The target is a PaaI family thioesterase from Lolliginicoccus.

Target sequence: MPPIDTDQPRTRSIINAFIQQSIPAVPRLGIEVVELREGRAVSALPLEGNANHFGAMYAGSLFCAGELLAGVLVAPSFDFAAYYPTVKHLAIDYLRPARTDVLATAELDTTTLERMRADVTAQGRASWQLDVEITDTSGEIVATMSGECQVRSWT

Starting binder sequence: SKKKEKLKKLYKKIMKVLFKVALKLQNGDPSEDEKKDMKEMLEEMLEMIEKILSMDDLDEEERKLFQQAAEYVRELIEEIDELEEQ

Here is the predicted structure of the unmutated complex.
């Protein structure tokens, strides 16, 4: 069978090991990054261990699953040895109770990434907008996030 | 202790490098030169980790971390070897 670009357990495990050692709250909430490529990141948050007193997903855990993507989404495009991400503003709208595991999804298109690369070259930083959709296992949107983020050069 | 802090910092640096390699293998199409360079660096890293693991005064938590790092390095070397066989 020819090799195909399927998600490899080795690389996913290593990606998550780095994230988890960098941010100890991530493994405490059970958050995993389940997809990460240039311009796209998805985190998973389990309901188990994150339910509130009504059995729905705790609002703070939802925020954490989406907020993680502010740094993770740009990692394939901006080497952390040379750059670092920051969050200036991030808001969440809770649209309906989440009663399953959820996925948080964020994307950046190529045009935005190219503009960000140009801005970093010219000014040492680039602002960008983070938009996150948080969906339950039926695909229903249970929350959305919107924020202003930056990538900054160390030098 | 200063030694413990140095080992913790070293572990973090190792995991940062492994993160970059994993992203390249998962999302990139590394050239033959890039695969060779990554493999050589990973082999050197494995040697360094094995030297750390041979220390008599490594505590149980430190030993588990560096054992896991060594396993990750071996898994990435194996991933590169499988790509070279194609």
């Amino acid at each position: 069978m020819p090799p195909i670009d399927t998600d490899q357990p080795r690389t996913r495990s290593i990606i998550n090991a780095f994230i988890q050692q960098s941010i100890p709250a991530v493994p405490r909430l059970g958050i995993e990054v389940v997809e990460l490529r240039e311009g796209r990141a998805v985190s998973a948050l389990p309901l188990e261990g994150n339910a509130n007193h009504f059995g729905a997903m705790y609002a703070g855990s939802l925020f954490c699953a989406g907020e993680l993507l502010a740094g993770v989404l740009v990692a394939p495009s901006f080497d952390f040895a040379a750059y670092y991400p920051t969050v200036k503003h991030l808001a969440i709208d809770y649209l309906r109770p989440a009663r399953t595991d959820v996925l948080a999804t964020a994307e950046l298109d190529t045009t935005t990434l190219e503009r960000m690369r140009a801005d970093v070259t010219a000014q040492g930083r680039a602002s960008w907008q983070l938009d996150v959709e948080i969906t339950d296992t039926s695909g229903e949107i249970v929350a959305t996030m919107s924020g202003e983020c930056q990538v900054r050069s160390w030098t | 202790s200063k030694k413990k802090e140095k080992l913790k910092k070293l572990y973090k640096k190792i995991m940062k490098v492994l993160f970059k390699v994993a992203l390249k293998l998962q999302n990139g199409d590394p050239s033959e030169d890039e695969k060779k360079d990554m493999k050589e660096m990973l082999e050197e890293m494995l040697e360094m980790i094995e030297k750390i693991l041979s220390m008599d005064d490594l505590d149980e938590e430190e030993r588990k971390l560096f054992q896991q790092a060594a396993e990750y390095v071996r898994e990435l070397i194996e991933e590169i070897d499988e790509l070279e066989e194609q």

All structures and effects on binding described here are computed predictions, and none was measured.

## Round 1: Q68F

Q68, in the binder's third helix, had no steady contact with the target. Mutating it to phenylalanine ranked worse, so the starting design remained the parent sequence. F68 made no lasting contact either, and the interface offered no explanation for the decline.

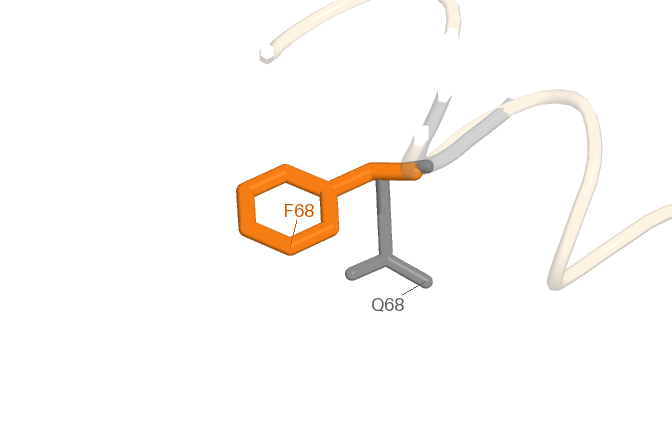
Q68F, with no target residue near enough to draw; close-ups show old side chains in gray, new ones in orange and target residues in blue. The close-ups each come from a single predicted structure, whose polar contacts are dashed; the text goes by what most predictions agree on, which may be fewer bonds.

## Round 2: N27R

N27, in the binder's first helix, hydrogen-bonded to the backbone of target L36 and lay against R37. With arginine here, predicted affinity decreased sharply, and the mutation was dropped. R27 bonded to the target's P76 backbone instead, while binder Q26 lost its hydrogen bond to target T11. The new bond apparently did not repay those losses in this pose.

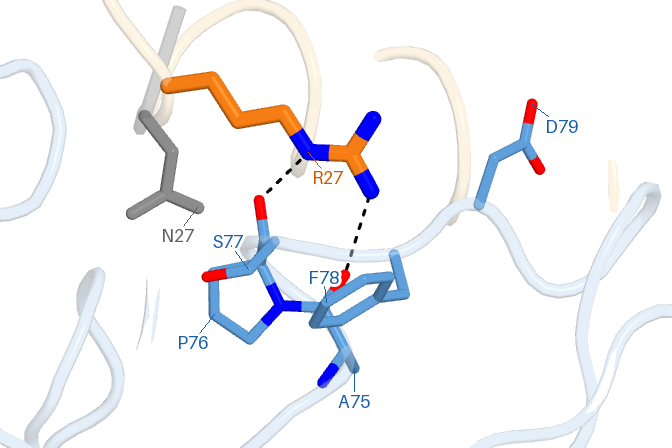
N27R near target A75, P76 and D79, with the old binder laid onto the new pose.

## Round 3: L23P

Binder L23, in the first helix, nestled against target I15, L36 and A75. Proline was computed to be highly unfavorable and was discarded. The variant could not be placed reliably on the target. Proline lacks a backbone NH and probably distorted the main binding helix.

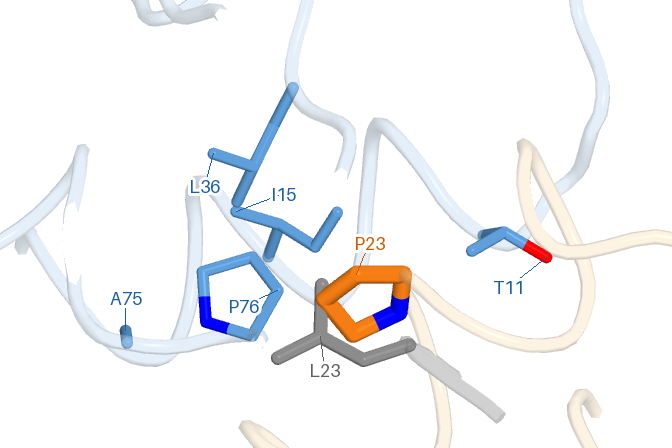
L23P with target T11, I15, L36, A75 and P76.

## Round 4: M15L

M15, also in the binder's first helix, touched A17 and Q21 on a target helix. Predicted affinity increased with leucine, and this variant became the parent sequence. L15 kept those contacts and added target F18. Its compact, branched side chain may have fitted the helix surface more snugly than flexible methionine.

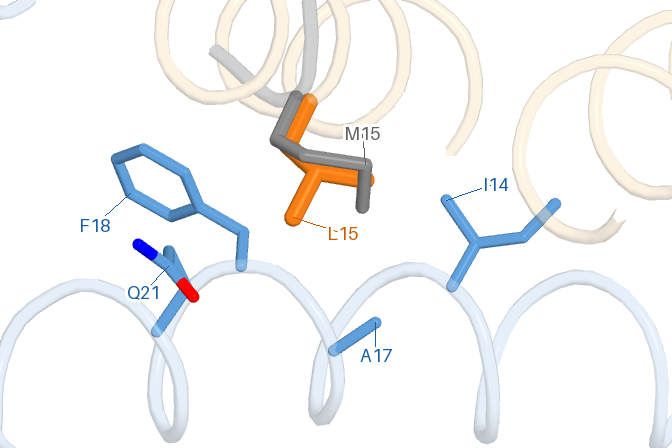
M15L with target I14, A17, F18 and Q21.

## Round 5: A22E

Binder A22 sat against target T11 and I14. The glutamate variant ranked worse and was set aside. E22 kept both neighbors, formed a salt bridge with target R10 and hydrogen-bonded to T11, but binder L23 lost target I15 and binder Y72 traded target A17 for R10. Placing a charge beside nonpolar I14 may have cost more than the new bonds returned.

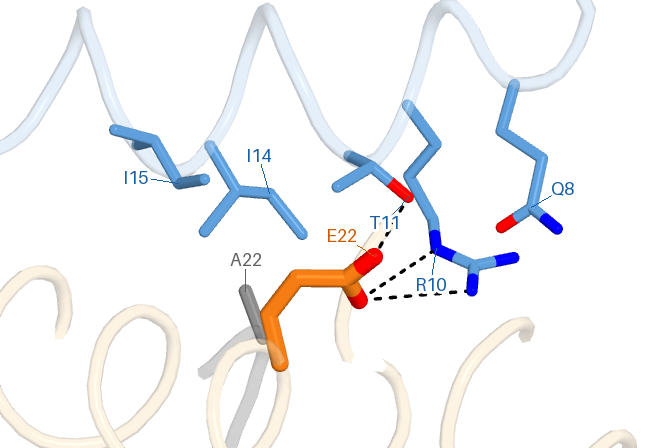
A22E with target R10, T11, I14 and I15.

## Round 6: L15F

Binder L15, which contacted target A17, F18 and Q21, was mutated to phenylalanine. This was predicted to be very harmful, so leucine stayed. F15 only grazed those residues, and binder K12 lost contact with target Q21. The rigid ring was probably too bulky to settle between the helices.

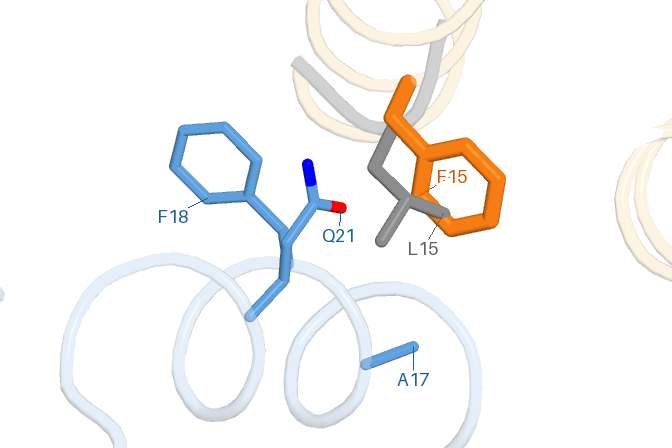
L15F with target A17, F18 and Q21.

## Round 7: N27R

N27R was tested again, now alongside L15, in a parent sequence whose N27 hydrogen-bonded to the backbone of target E38. It was computed to be favorable and was carried forward. The pose shifted: R27 touched target D5, formed a salt bridge with E38 and bonded to the P76 backbone. Binder L15 and L18 gained target I14, though some other packing was lost. The contrast with round 2 suggests that arginine's value depended on L15 and the accompanying pose.

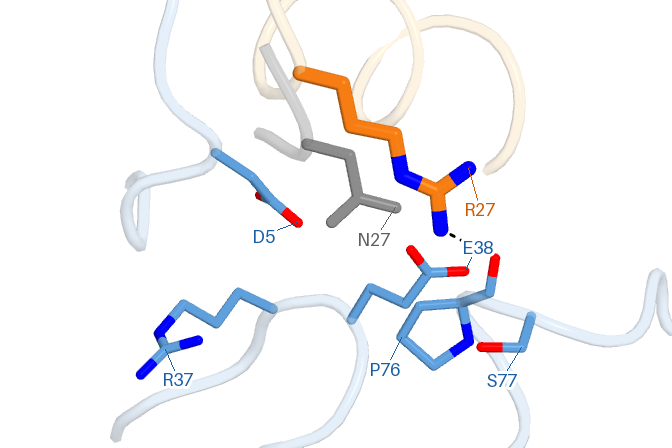
N27R with target D5, R37, E38 and P76.

## Round 8: K16I and A22Q

Binder K16 lay against target F18 and F80, and binder A22 against T11. Replaced with isoleucine and glutamine, they gave a design that ranked better and became the parent sequence. I16 contacted target F18 and A81, while Q22 hydrogen-bonded to R10 and T11. Binder Y72 also gained a bond to target S13. Isoleucine plausibly suited the nonpolar patch, and glutamine offered bonds without glutamate's charge, but neither mutation was tested alone.

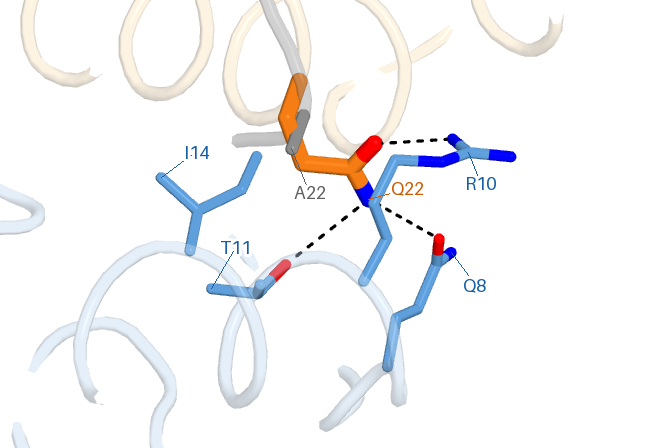
A22Q with target Q8, R10, T11 and I14.

## Round 9: K12R and Q26E

Binder K12 touched target F18 and Q21. Binder Q26 rested on I4 and Q8 in the target's N-terminal loop and hydrogen-bonded to T11 and the T6 backbone. Together, K12R and Q26E left predicted affinity about the same and were not adopted. R12 added target S22, whereas E26 kept Q8 and T11, lost I4 and T6, and approached negatively charged D5. A gain and a loss may have canceled.

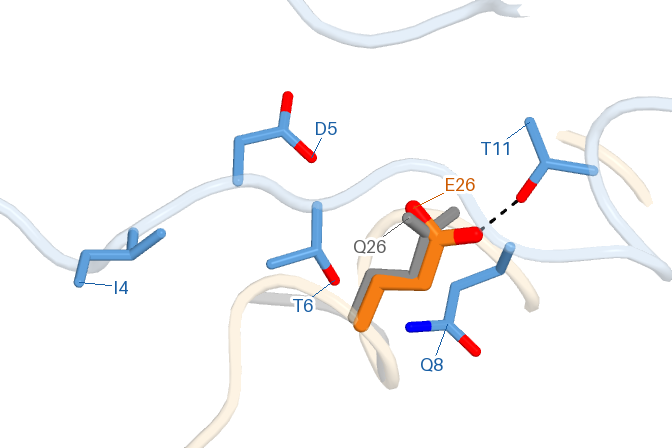
Q26E with target I4, D5, T6, Q8 and T11.

## Round 10: F19E and K20R

Binder F19 occupied a largely hydrophobic site lined by target T11, I14, I15, L36, A75 and P76, while binder K20 formed a salt bridge with D79. The F19E and K20R pair ranked far worse and was rejected. No dependable binding mode emerged. Putting a carboxylate in the ring's place was the likelier cause, since arginine preserves lysine's charge, though the mutations were not separated.

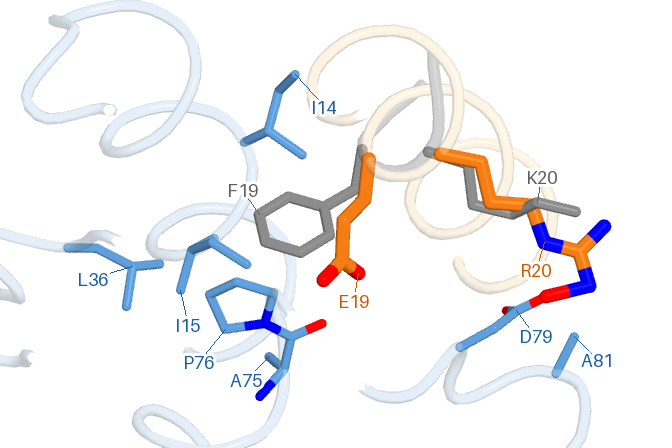
F19E and K20R with target I14, I15, L36, A75, P76 and D79.

## Round 11: Q26A and E75S

Binder Q26 engaged target I4, T6, Q8 and T11, and E75, in the binder's third helix, formed a salt bridge with target R10. Shortening them to alanine and serine caused a large decrease in predicted affinity, so the parent sequence stood. The variant's placement was uncertain. Both side chains were probably too short to reach the former partners, but their shares of the loss were unknown.

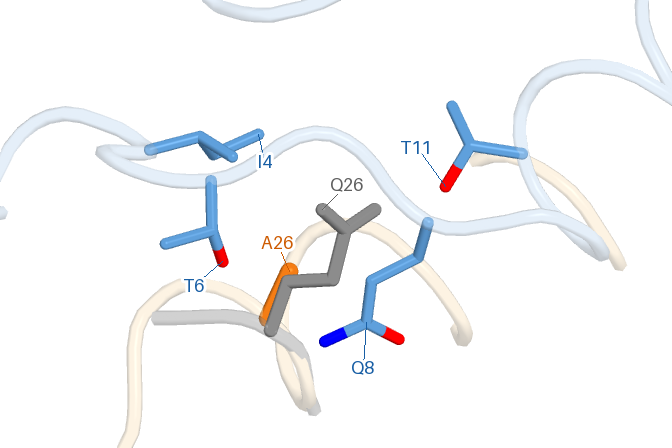
Q26A with target I4, T6, Q8 and T11, the variant laid onto the earlier design's pose.

## Round 12: L23R

By now binder L23 contacted target I4 and P76. Arginine was predicted to be harmless but no improvement, and leucine was retained. R23 formed a salt bridge with target D5 and bonded to the P76 backbone. Binder R27 lost that backbone bond and its I4 contact and came near target R117, a like charge. One arginine seemed largely to displace the other.

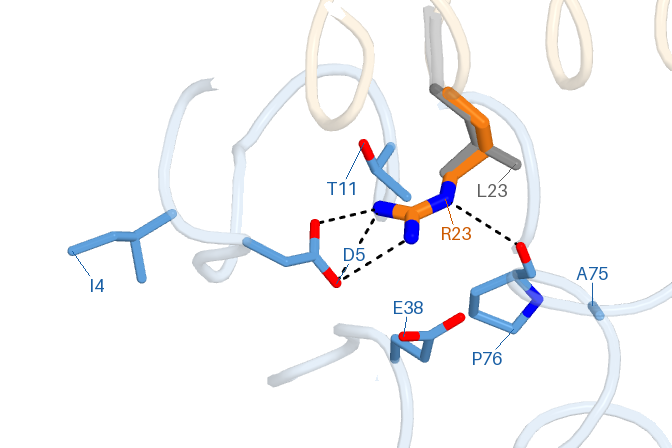
L23R with target I4, D5, E38 and P76.

## Round 13: Q22S

Binder Q22 touched and hydrogen-bonded to target R10 and T11. Serine ranked about level with it, leaving the parent sequence unchanged. S22 kept both bonds, although binder E75 lost its salt bridge to R10 and binder Q26 gained a bond to the target's L36 backbone. Neutral hydrogen bonding may have mattered more here than length.

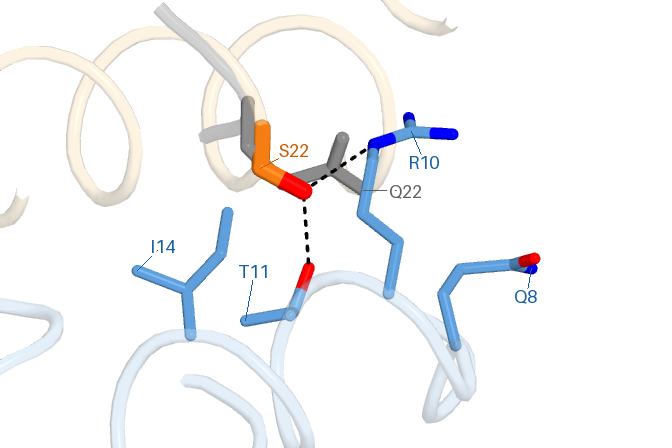
Q22S with target Q8, R10, T11 and I14.

## Round 14: R27L

Binder R27 lay against target I4 and hydrogen-bonded to the P76 backbone. Leucine was computed to be strongly unfavorable and was not kept. L27 still touched I4 but could not make the bond, and binder I16 and Y72 lost target A81 and R10, respectively. In this pose, arginine's long reach and polar tip probably helped anchor the helix.

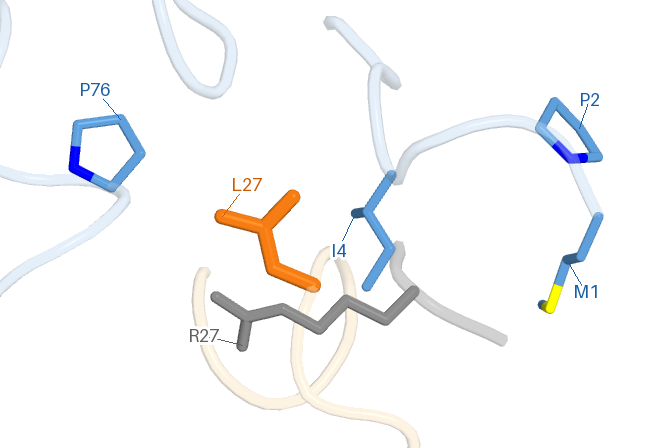
R27L with target M1, P2, I4 and P76.

## Round 15: Y11R and I16Q

Binder Y11 rested on target Q21, and binder I16 on F18 and A81. Predicted affinity decreased when they became arginine and glutamine, and both mutations were dropped. R11 added a hydrogen bond to Q21, but Q16 lost A81 and binder L15 lost target I14. Poorer nonpolar packing may have outweighed the bond, though either mutation could have been responsible.

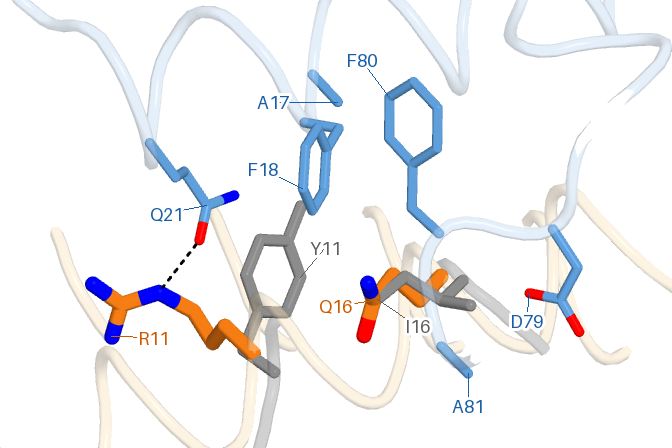
Y11R and I16Q with target F18, Q21 and A81.

## Round 16: E75R

Binder E75, salt-bridged to target R10, was mutated to arginine. The variant ranked much worse and was discarded. R75 scarcely reached R10, consistent with attraction turning into repulsion. Round 13 had tolerated losing this bridge, so the added positive charge was probably the larger problem.

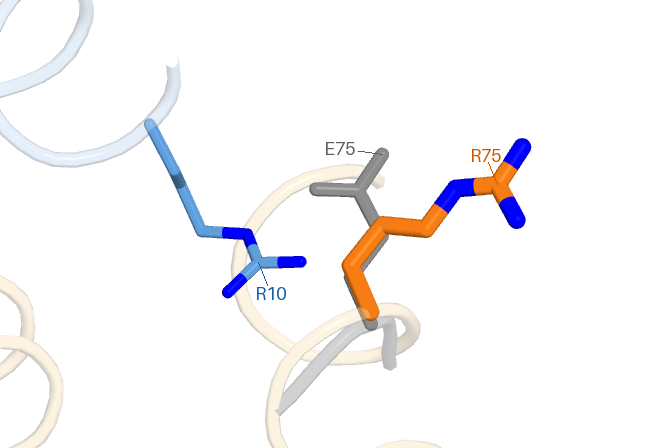
E75R with target R10.

## What the predictions favor

The best design came from round 8 and carried M15L, K16I, A22Q and N27R. It ranked far better than the start, with a confidently predicted interface.

Final binder sequence: SKKKEKLKKLYKKILIVLFKVQLKLQRGDPSEDEKKDMKEMLEEMLEMIEKILSMDDLDEEERKLFQQAAEYVRELIEEIDELEEQ

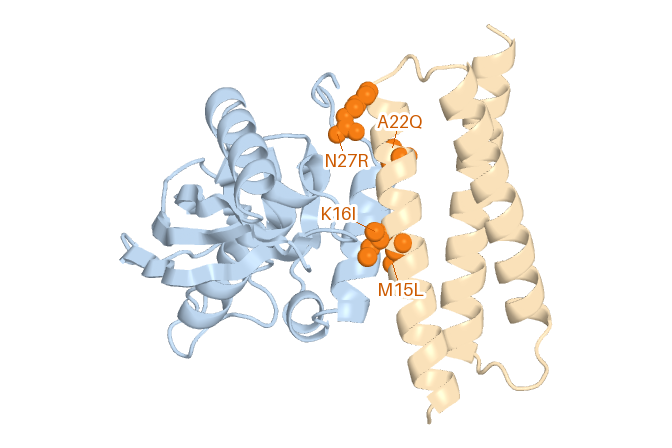
The final complex, with the target pale blue, the binder pale orange and side chains that differ from the start as orange spheres.

The predictions favor an unbroken first helix with a nonpolar center: binder F19 among target I14, I15, L36, A75 and P76, leucine at 15 against target A17 and F18, and probably isoleucine at 16 beside target F18 and A81.

Around that center, they favor polar partners: a neutral hydrogen-bonding residue at binder 22 for target R10 and T11, glutamine at 26 for the N-terminal loop and, given L15, arginine at 27 for the P76 backbone. Binder K20 pairs with target D79, while the third helix sets Y72 against target S13 and I14, and acidic E75 and E79 against R10.

The changes to avoid are proline at binder 23, phenylalanine at 15 or 68, glutamate at 22, leucine at 27 and positive charge at 75. Charge at 19 and shortening 26 and 75 together also look costly, on the evidence of paired mutations only.